Q: What chemical problem does this site on the RelA/SpoT domain-containing protein from Lactobacillaceae pose?

A: A binder has to satisfy the backbone hydrogen bonds of a strand edge, cover the greasy side chains beside it, and accommodate several nearby charges. The structures and outcomes discussed here are all computed, and none has been tested experimentally.

Q: The target sequence is: MDFNFETLPQQMHDIAGIRIIVRFEDDIVAMERRLEKQPDIKVLQRKDYVTRPKSNGYRSLHLILAVPVYLAAGVKAVTVEMQIRTIAMNFWASLEHELSYKKNVQHQAELRQELVEKAQLVHQLDQDMNDIKNQIRSEESDSMS

The starting 80-residue minibinder is: MDDEHIEFKIEVTVRPPDDDEVKRYQFDFDEDAEPNEKNPERQEEFIDALLKILAEFKAGKRKDPDELFEELEEAFKRYQ

This is the structural model for those sequences.
Amino acid sequence: MDFNFETLPQQMHDIAGIRIIVRFEDDIVAMERRLEKQPDIKVLQRKDYVTRPKSNGYRSLHLILAVPVYLAAGVKAVTVEMQIRTIAMNFWASLEHELSYKKNVQHQAELRQELVEKAQLVHQLDQDMNDIKNQIRSEESDSMS
Amino acid sequence: MDDEHIEFKIEVTVRPPDDDEVKRYQFDFDEDAEPNEKNPERQEEFIDALLKILAEFKAGKRKDPDELFEELEEAFKRYQ
Repeated sequence: MDFNFETLPQQMHDIAGIRIIVRFEDDIVAMERRLEKQPDIKVLQRKDYVTRPKSNGYRSLHLILAVPVYLAAGVKAVTVEMQIRTIAMNFWASLEHELSYKKNVQHQAELRQELVEKAQLVHQLDQDMNDIKNQIRSEESDSMS
Repeated sequence: MDDEHIEFKIEVTVRPPDDDEVKRYQFDFDEDAEPNEKNPERQEEFIDALLKILAEFKAGKRKDPDELFEELEEAFKRYQ
């Protein structure tokens, strides 16, 4: 049994948690802002791996939420893990997870470095697609005014 | 805009305490959605409902995972 939780960064650690997969990087923050407007849900912890990825290249937004549960004995705050990421971040994370459990691989350090470099390509793709979307929507809005 | 429609998928992950197998259930709002039926408030209500259902499960309500997934699916149908 592995006791080192720092080596399992992409796994959902909670006994029940939610992952939201969005299309554009801007949608990550927009989804978080919608959640924060809920009056009875509080963000206890926020880890921004989108801006500051983990050393292996992993990018995602992690939230620990306090959610009220109404029981006969009273209100109980229960934590729920939420992860918000793009399709591209999810692509990289799921494949990195699968590949990281392979054994008898020569050149592991070199291949892990290549995975980190591919994570940067994925991030660049996310940024480029987000920029294209913003330009298109800006020109569409101008034509309607 | 707070009421802007965001296209997304949700994956719910459950680790039952007496079963080592992780279970996943996926909801996709936008596969065949009609443009005139998109409603950001329904999406927010669905996410809120999911969070409450999961929190109740974690709080020790006596539900097996099949009952949990039935509740999640009913919430999805209600807010779709």

How do they meet?

A: The binder's first strand pairs with the target's strand from I15 to I21. Its first helix covers a hydrophobic patch that includes target I18, V67 and V80, and its N-terminal loop lies along the target helix carrying M31 and R34. This design is the initial baseline, and every swap is in the binder.

Q: E4A/E44A: keep or toss, binding-wise?

A: Either, since predicted binding is about the same, and the baseline stays. Binder residue 4 hydrogen-bonds to target R34 through its backbone, which alanine can still do. On the first helix, A44 only grazes the R34 side chain that E44 rested against, so that packing appears dispensable.

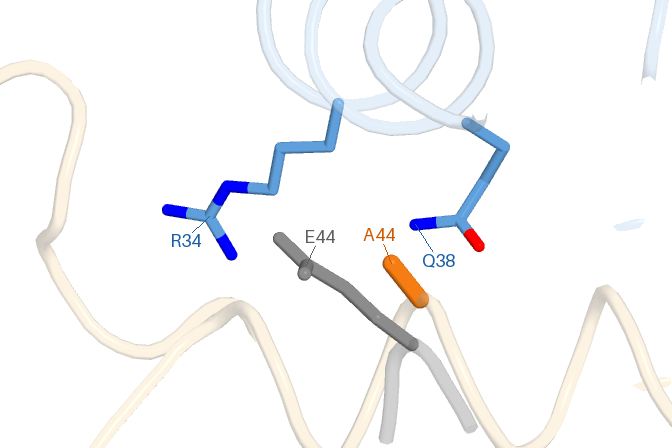
E44A beside target R34 and Q38, with the old side chain gray, the new one orange and target residues blue, as in all close-ups. Each close-up shows one of several predicted models, with close polar atoms joined by dashes; the text counts only contacts that most of the models share.

Q: Does F8M/E44Q leave binding intact?

A: Yes, and it is predicted to improve it, making this the new baseline. On the first strand, M8 keeps phenylalanine's contacts with target I20 and M31 but gives up V22. Q44 still lies against target R34 and adds Q38. A flexible hydrophobic chain may fit better than a rigid ring, though either swap could account for the gain.

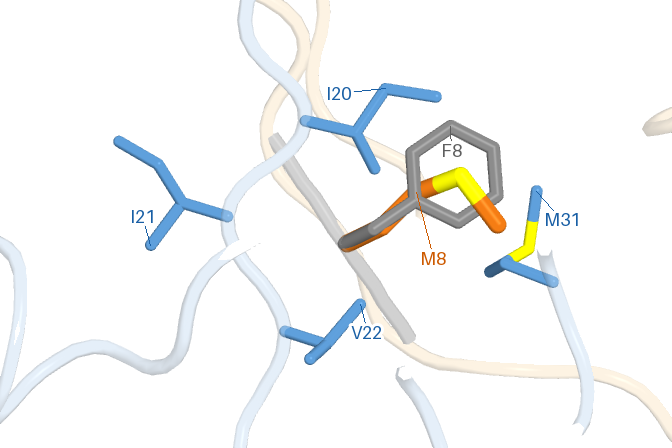
F8M with target I20, I21, V22 and M31.

Q: Say whether V12I/L72A hurts or helps binding to the target.

A: It helps in the prediction, and both swaps carry forward. In the binder's first strand, V12 only brushed target G17, whereas the longer I12 reaches target I18, as its neighbor I10 now does too. Position 72, on the second helix, has no lasting target contact before or after. Better coverage of I18 is a plausible explanation, but an indirect effect of L72A is possible.

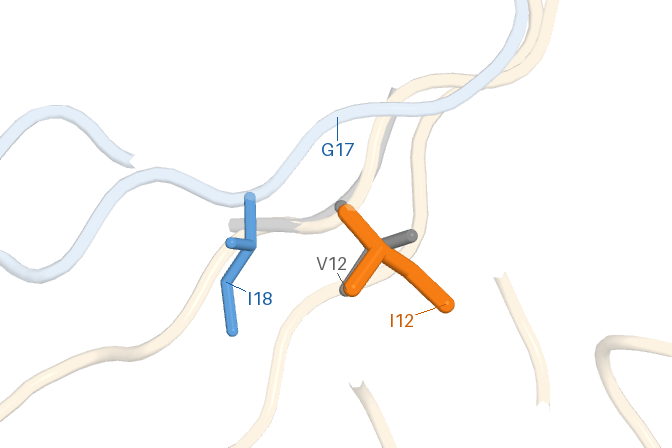
V12I with target G17 and I18.

Q: Would M8Q/E11R be a gain or a loss for binding?

A: A large predicted loss, with no reliable bound arrangement, so the baseline stands. Q8 would bring a polar amide to target I20 and M31, where methionine offered a greasy surface. R11 would replace the binder's salt bridge to target R19 with a like charge. Either could be responsible.

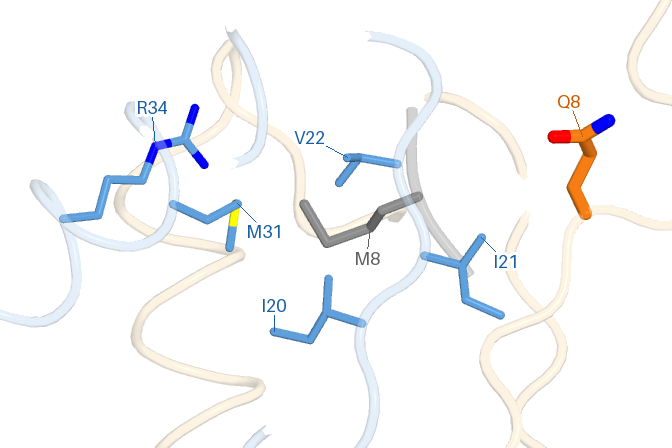
M8Q laid onto the baseline's pose, with target I20, V22, M31 and R34.

Q: Is the H5F/P17A variant going to bind worse?

A: No, it is predicted to bind better, and it becomes the baseline. Binder position 5 only skims target R34 with either side chain. In the loop after the first strand, P17 had no stable contact, but A17 nestles against target M12, H13 and D14 and makes a backbone hydrogen bond to D14. Binder D3 also gains a salt bridge to target K37. Removing proline frees a backbone NH and loosens the loop, which may help, though the swaps are not separated.

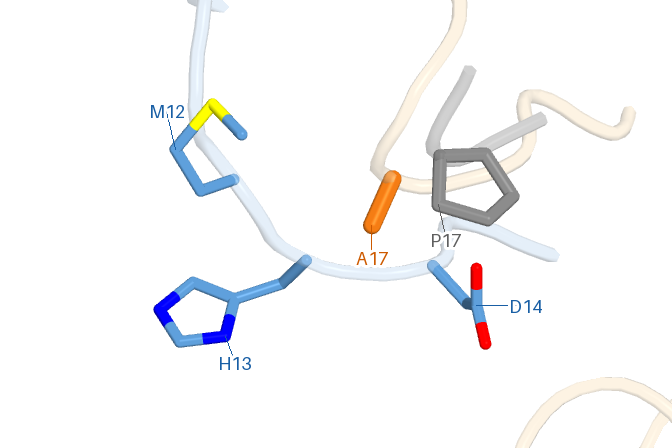
P17A with target M12, H13 and D14.

Q: Keep or toss I12V/Q44D?

A: Either: modelled binding hardly changes, and the baseline is retained. Binder V12 loses target I18, while D44 trades contact with target Q38 for a salt bridge to R34. The changes may offset each other, or both may matter little, which leaves the earlier case for isoleucine uncertain.

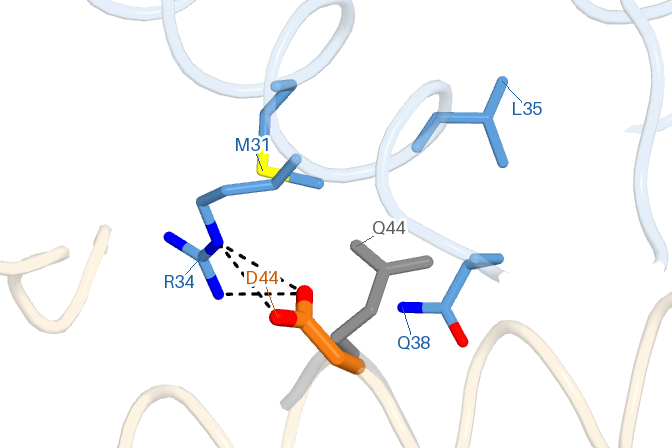
Q44D with target M31, R34, L35 and Q38.

Q: Does binding survive E7M/R15M intact?

A: No, it is predicted to be badly impaired, and the variant is dropped. Binder E7 formed a salt bridge with target R23, but M7 turns to target I20 and M31, displacing M8 from I20. M8 now makes a backbone bond to target I21, as binder K9 does in the baseline, suggesting that this end of the strand slips out of register. At the other end, M15 keeps its pairing with target I15 but loses arginine's hydrogen bond to the H13 backbone.

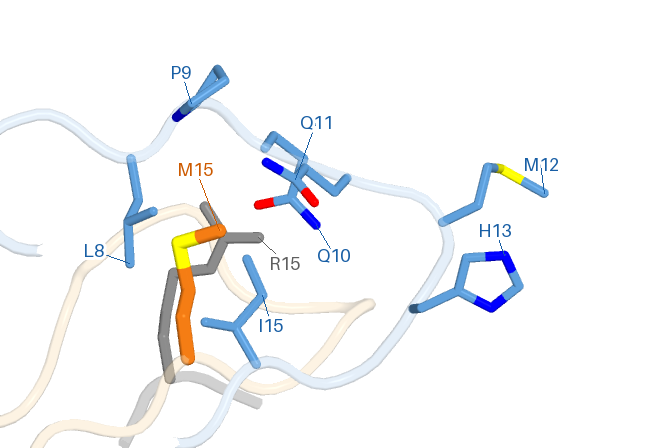
R15M with target Q11, M12, H13 and I15.

Q: Does E4L/I6V hurt or help?

A: It hurts greatly in the model, which finds no dependable pose, so it is discarded. In the baseline's N-terminal loop, E4 has a salt bridge to target R137, and I6 sits among target V22, D27, M31 and R34. Leucine cannot form that bridge, and the shorter valine may underfill the hollow. Alanine was tolerated at position 4 earlier, which casts some suspicion on I6V, but that baseline lacked the bridge.

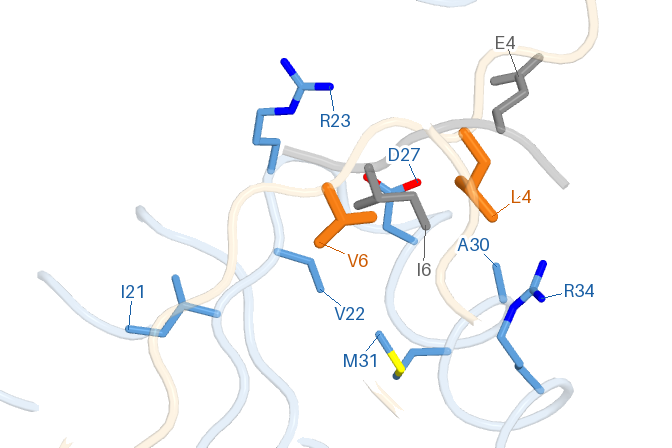
I6V and E4L with target V22, D27, M31 and R34.

Q: Is D19E/P40A a gain or a loss?

A: Neither one, by prediction, so the baseline holds. Binder position 19 is in a loop with no persistent target contact, and position 40, on the first helix, only grazes target R34 as proline or alanine. Neither seems to have much interface to lose.

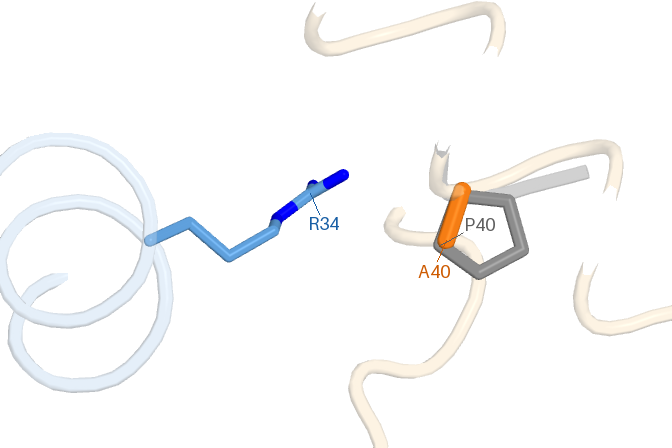
P40A beside target R34.

Q: Will E7D/V14A bind worse?

A: No, it is expected to bind about equally, and it is not adopted. Binder D7 preserves the salt bridge to target R23, so the shorter acid appears sufficient. On the first strand, A14 gives up most of valine's contact with target A16, and binder A17 loses its hold on target H13 and D14. Binder F57 picks up A16, perhaps compensating.

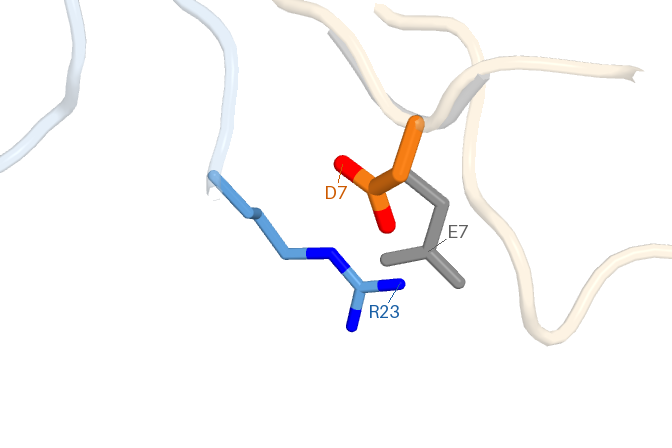
E7D with target R23.

Q: And V14A/P40A, keep or toss?

A: Either, as computed binding is essentially unchanged, and the baseline remains. Binder A14 again only brushes target I15 and A16, and A40 stays at the fringe of target R34. Each swap has now been neutral with two different partners, suggesting that neither original side chain is essential.

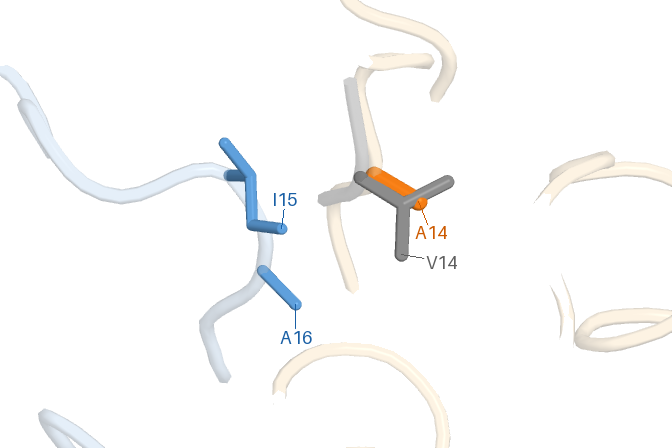
V14A with target I15 and A16.

Q: Does K9N/I10V leave binding intact?

A: Yes, it is predicted to be essentially untouched, with no change of baseline. Binder residue 9 pairs with target I21 backbone to backbone, which asparagine does just as lysine did. V10 still rests on target I18, so a slightly smaller branched hydrophobe seems adequate.

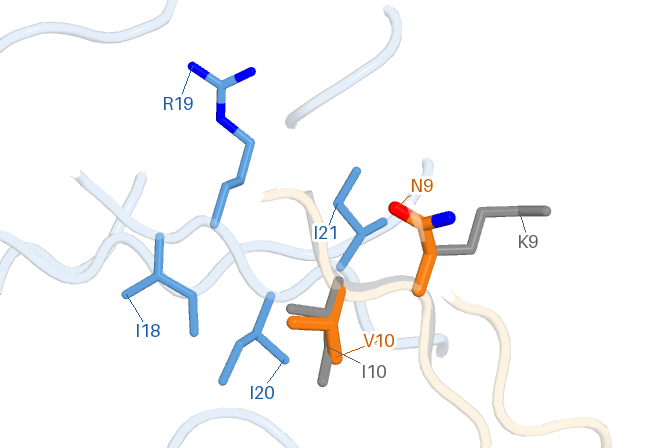
K9N and I10V with target I18, R19, I20 and I21.

Q: Does E4Q/L54R hurt or help binding?

A: It hurts, according to the prediction, and is set aside. Binder Q4 keeps the backbone bond to target R34 but loses the salt bridge to R137. On the first helix, L54 covered target A16, I18 and V80; R54 retains the last two but brings a charge into a greasy patch. Binder I10 and I12 also leave I18, and R15 loses its backbone pairing with target I15. The arginine may be unsettling the neighboring strand, though the lost bridge could contribute.

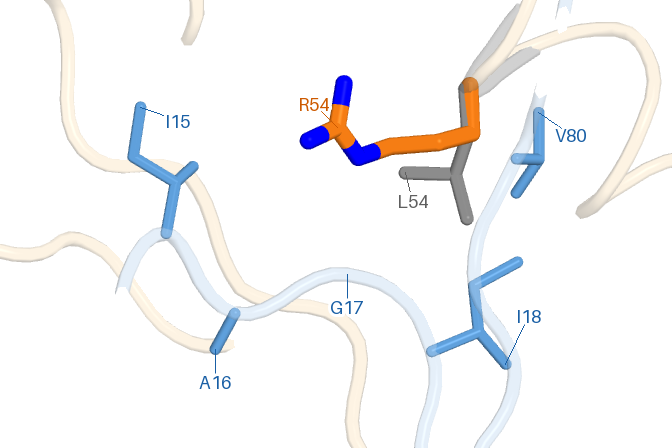
L54R with target I15, A16, G17, I18 and V80.

Q: Would I10Y/L54A be a gain or a loss?

A: A heavy predicted loss, leaving no trustworthy pose, so the baseline is kept. Binder I10 and L54 both pack against target I18, one from the strand and one from the helix. Tyrosine may be too bulky or polar there, and alanine probably leaves a gap over target A16 and V80. Their separate effects are unknown.

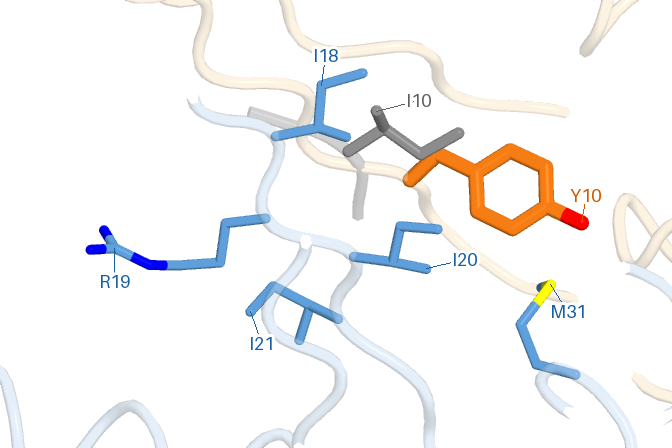
I10Y with target I18, R19, I20 and M31.

Q: Is M8E/R24K going to bind worse?

A: Yes, far worse in the prediction, with no credible complex, and it is rejected. R24K is a conservative change on the binder's second strand, with no regular target contact in the baseline. The likelier cause is E8, which would have to shed water to bury its charge against target I20 and M31. That agrees with the M8Q variant.

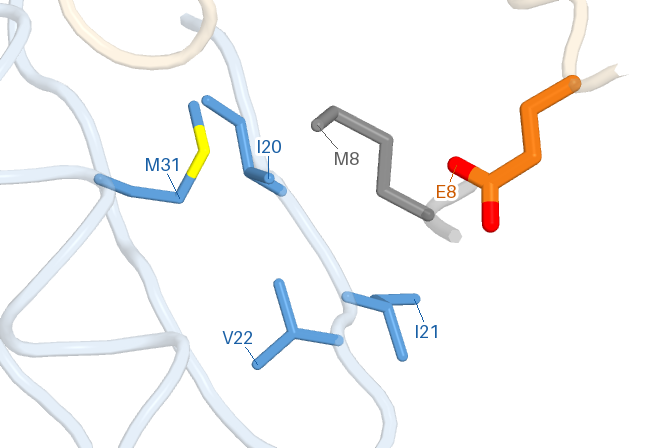
M8E laid onto the baseline's pose, with target I20, I21, V22 and M31.

Q: D3W/A59I: keep or toss?

A: Toss, because predicted binding worsens sharply and no convincing pose remains. Tryptophan removes the salt bridge between binder D3 and target K37. On the first helix, A59 already lies against target V69, so a branched isoleucine may crowd it. The baseline's contacts cannot show which matters more.

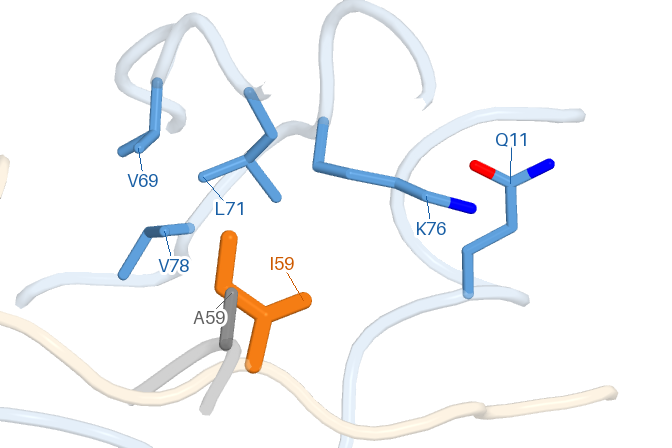
A59I with target V69, L71 and V78.

Q: Which design comes out best overall?

A: The one carrying H5F/F8M/V12I/P17A/E44Q/L72A. It has a confidently modelled interface and is predicted to bind far better than the start. Its sequence is: MDDEFIEMKIEITVRPADDDEVKRYQFDFDEDAEPNEKNPERQQEFIDALLKILAEFKAGKRKDPDELFEEAEEAFKRYQ

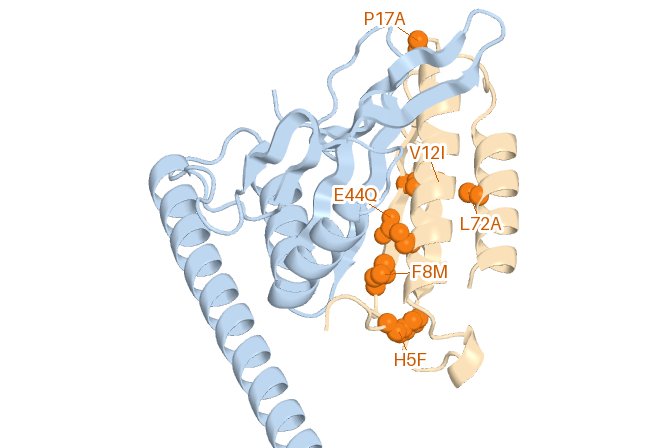
The whole final complex, with the target pale blue, the binder pale orange and side chains that differ from the start as orange spheres.

Q: What does this target want from a binder?

A: The predictions favor a strand paired in register, with binder residues 9, 11, 13 and 15 bonding to the backbone of target I21, R19, G17 and I15. Hydrophobic side chains fill in beside it: I6 and M8 against target M31, isoleucine or valine at 10 and 12 near target I18, and L51, L54 and A55 over the patch formed by target A16, I18, V67 and V80. Alanine at 17 lets the following loop reach target M12 through D14.

Around the rim, the favored design places acids at binder positions 3, 4, 7 and 11, facing target K37, R137, R23 and R19. Side chains at 9, 14, 19, 40 and 44 appear more forgiving.

Since swaps come in pairs, the cautions are inferences. The predictions argue against polar or charged residues at 8, arginine or alanine at 54, added bulk at 10 or 59, and shrinking I6. They also disfavor reversing the charge at 11 or replacing the rim acids with greasy side chains.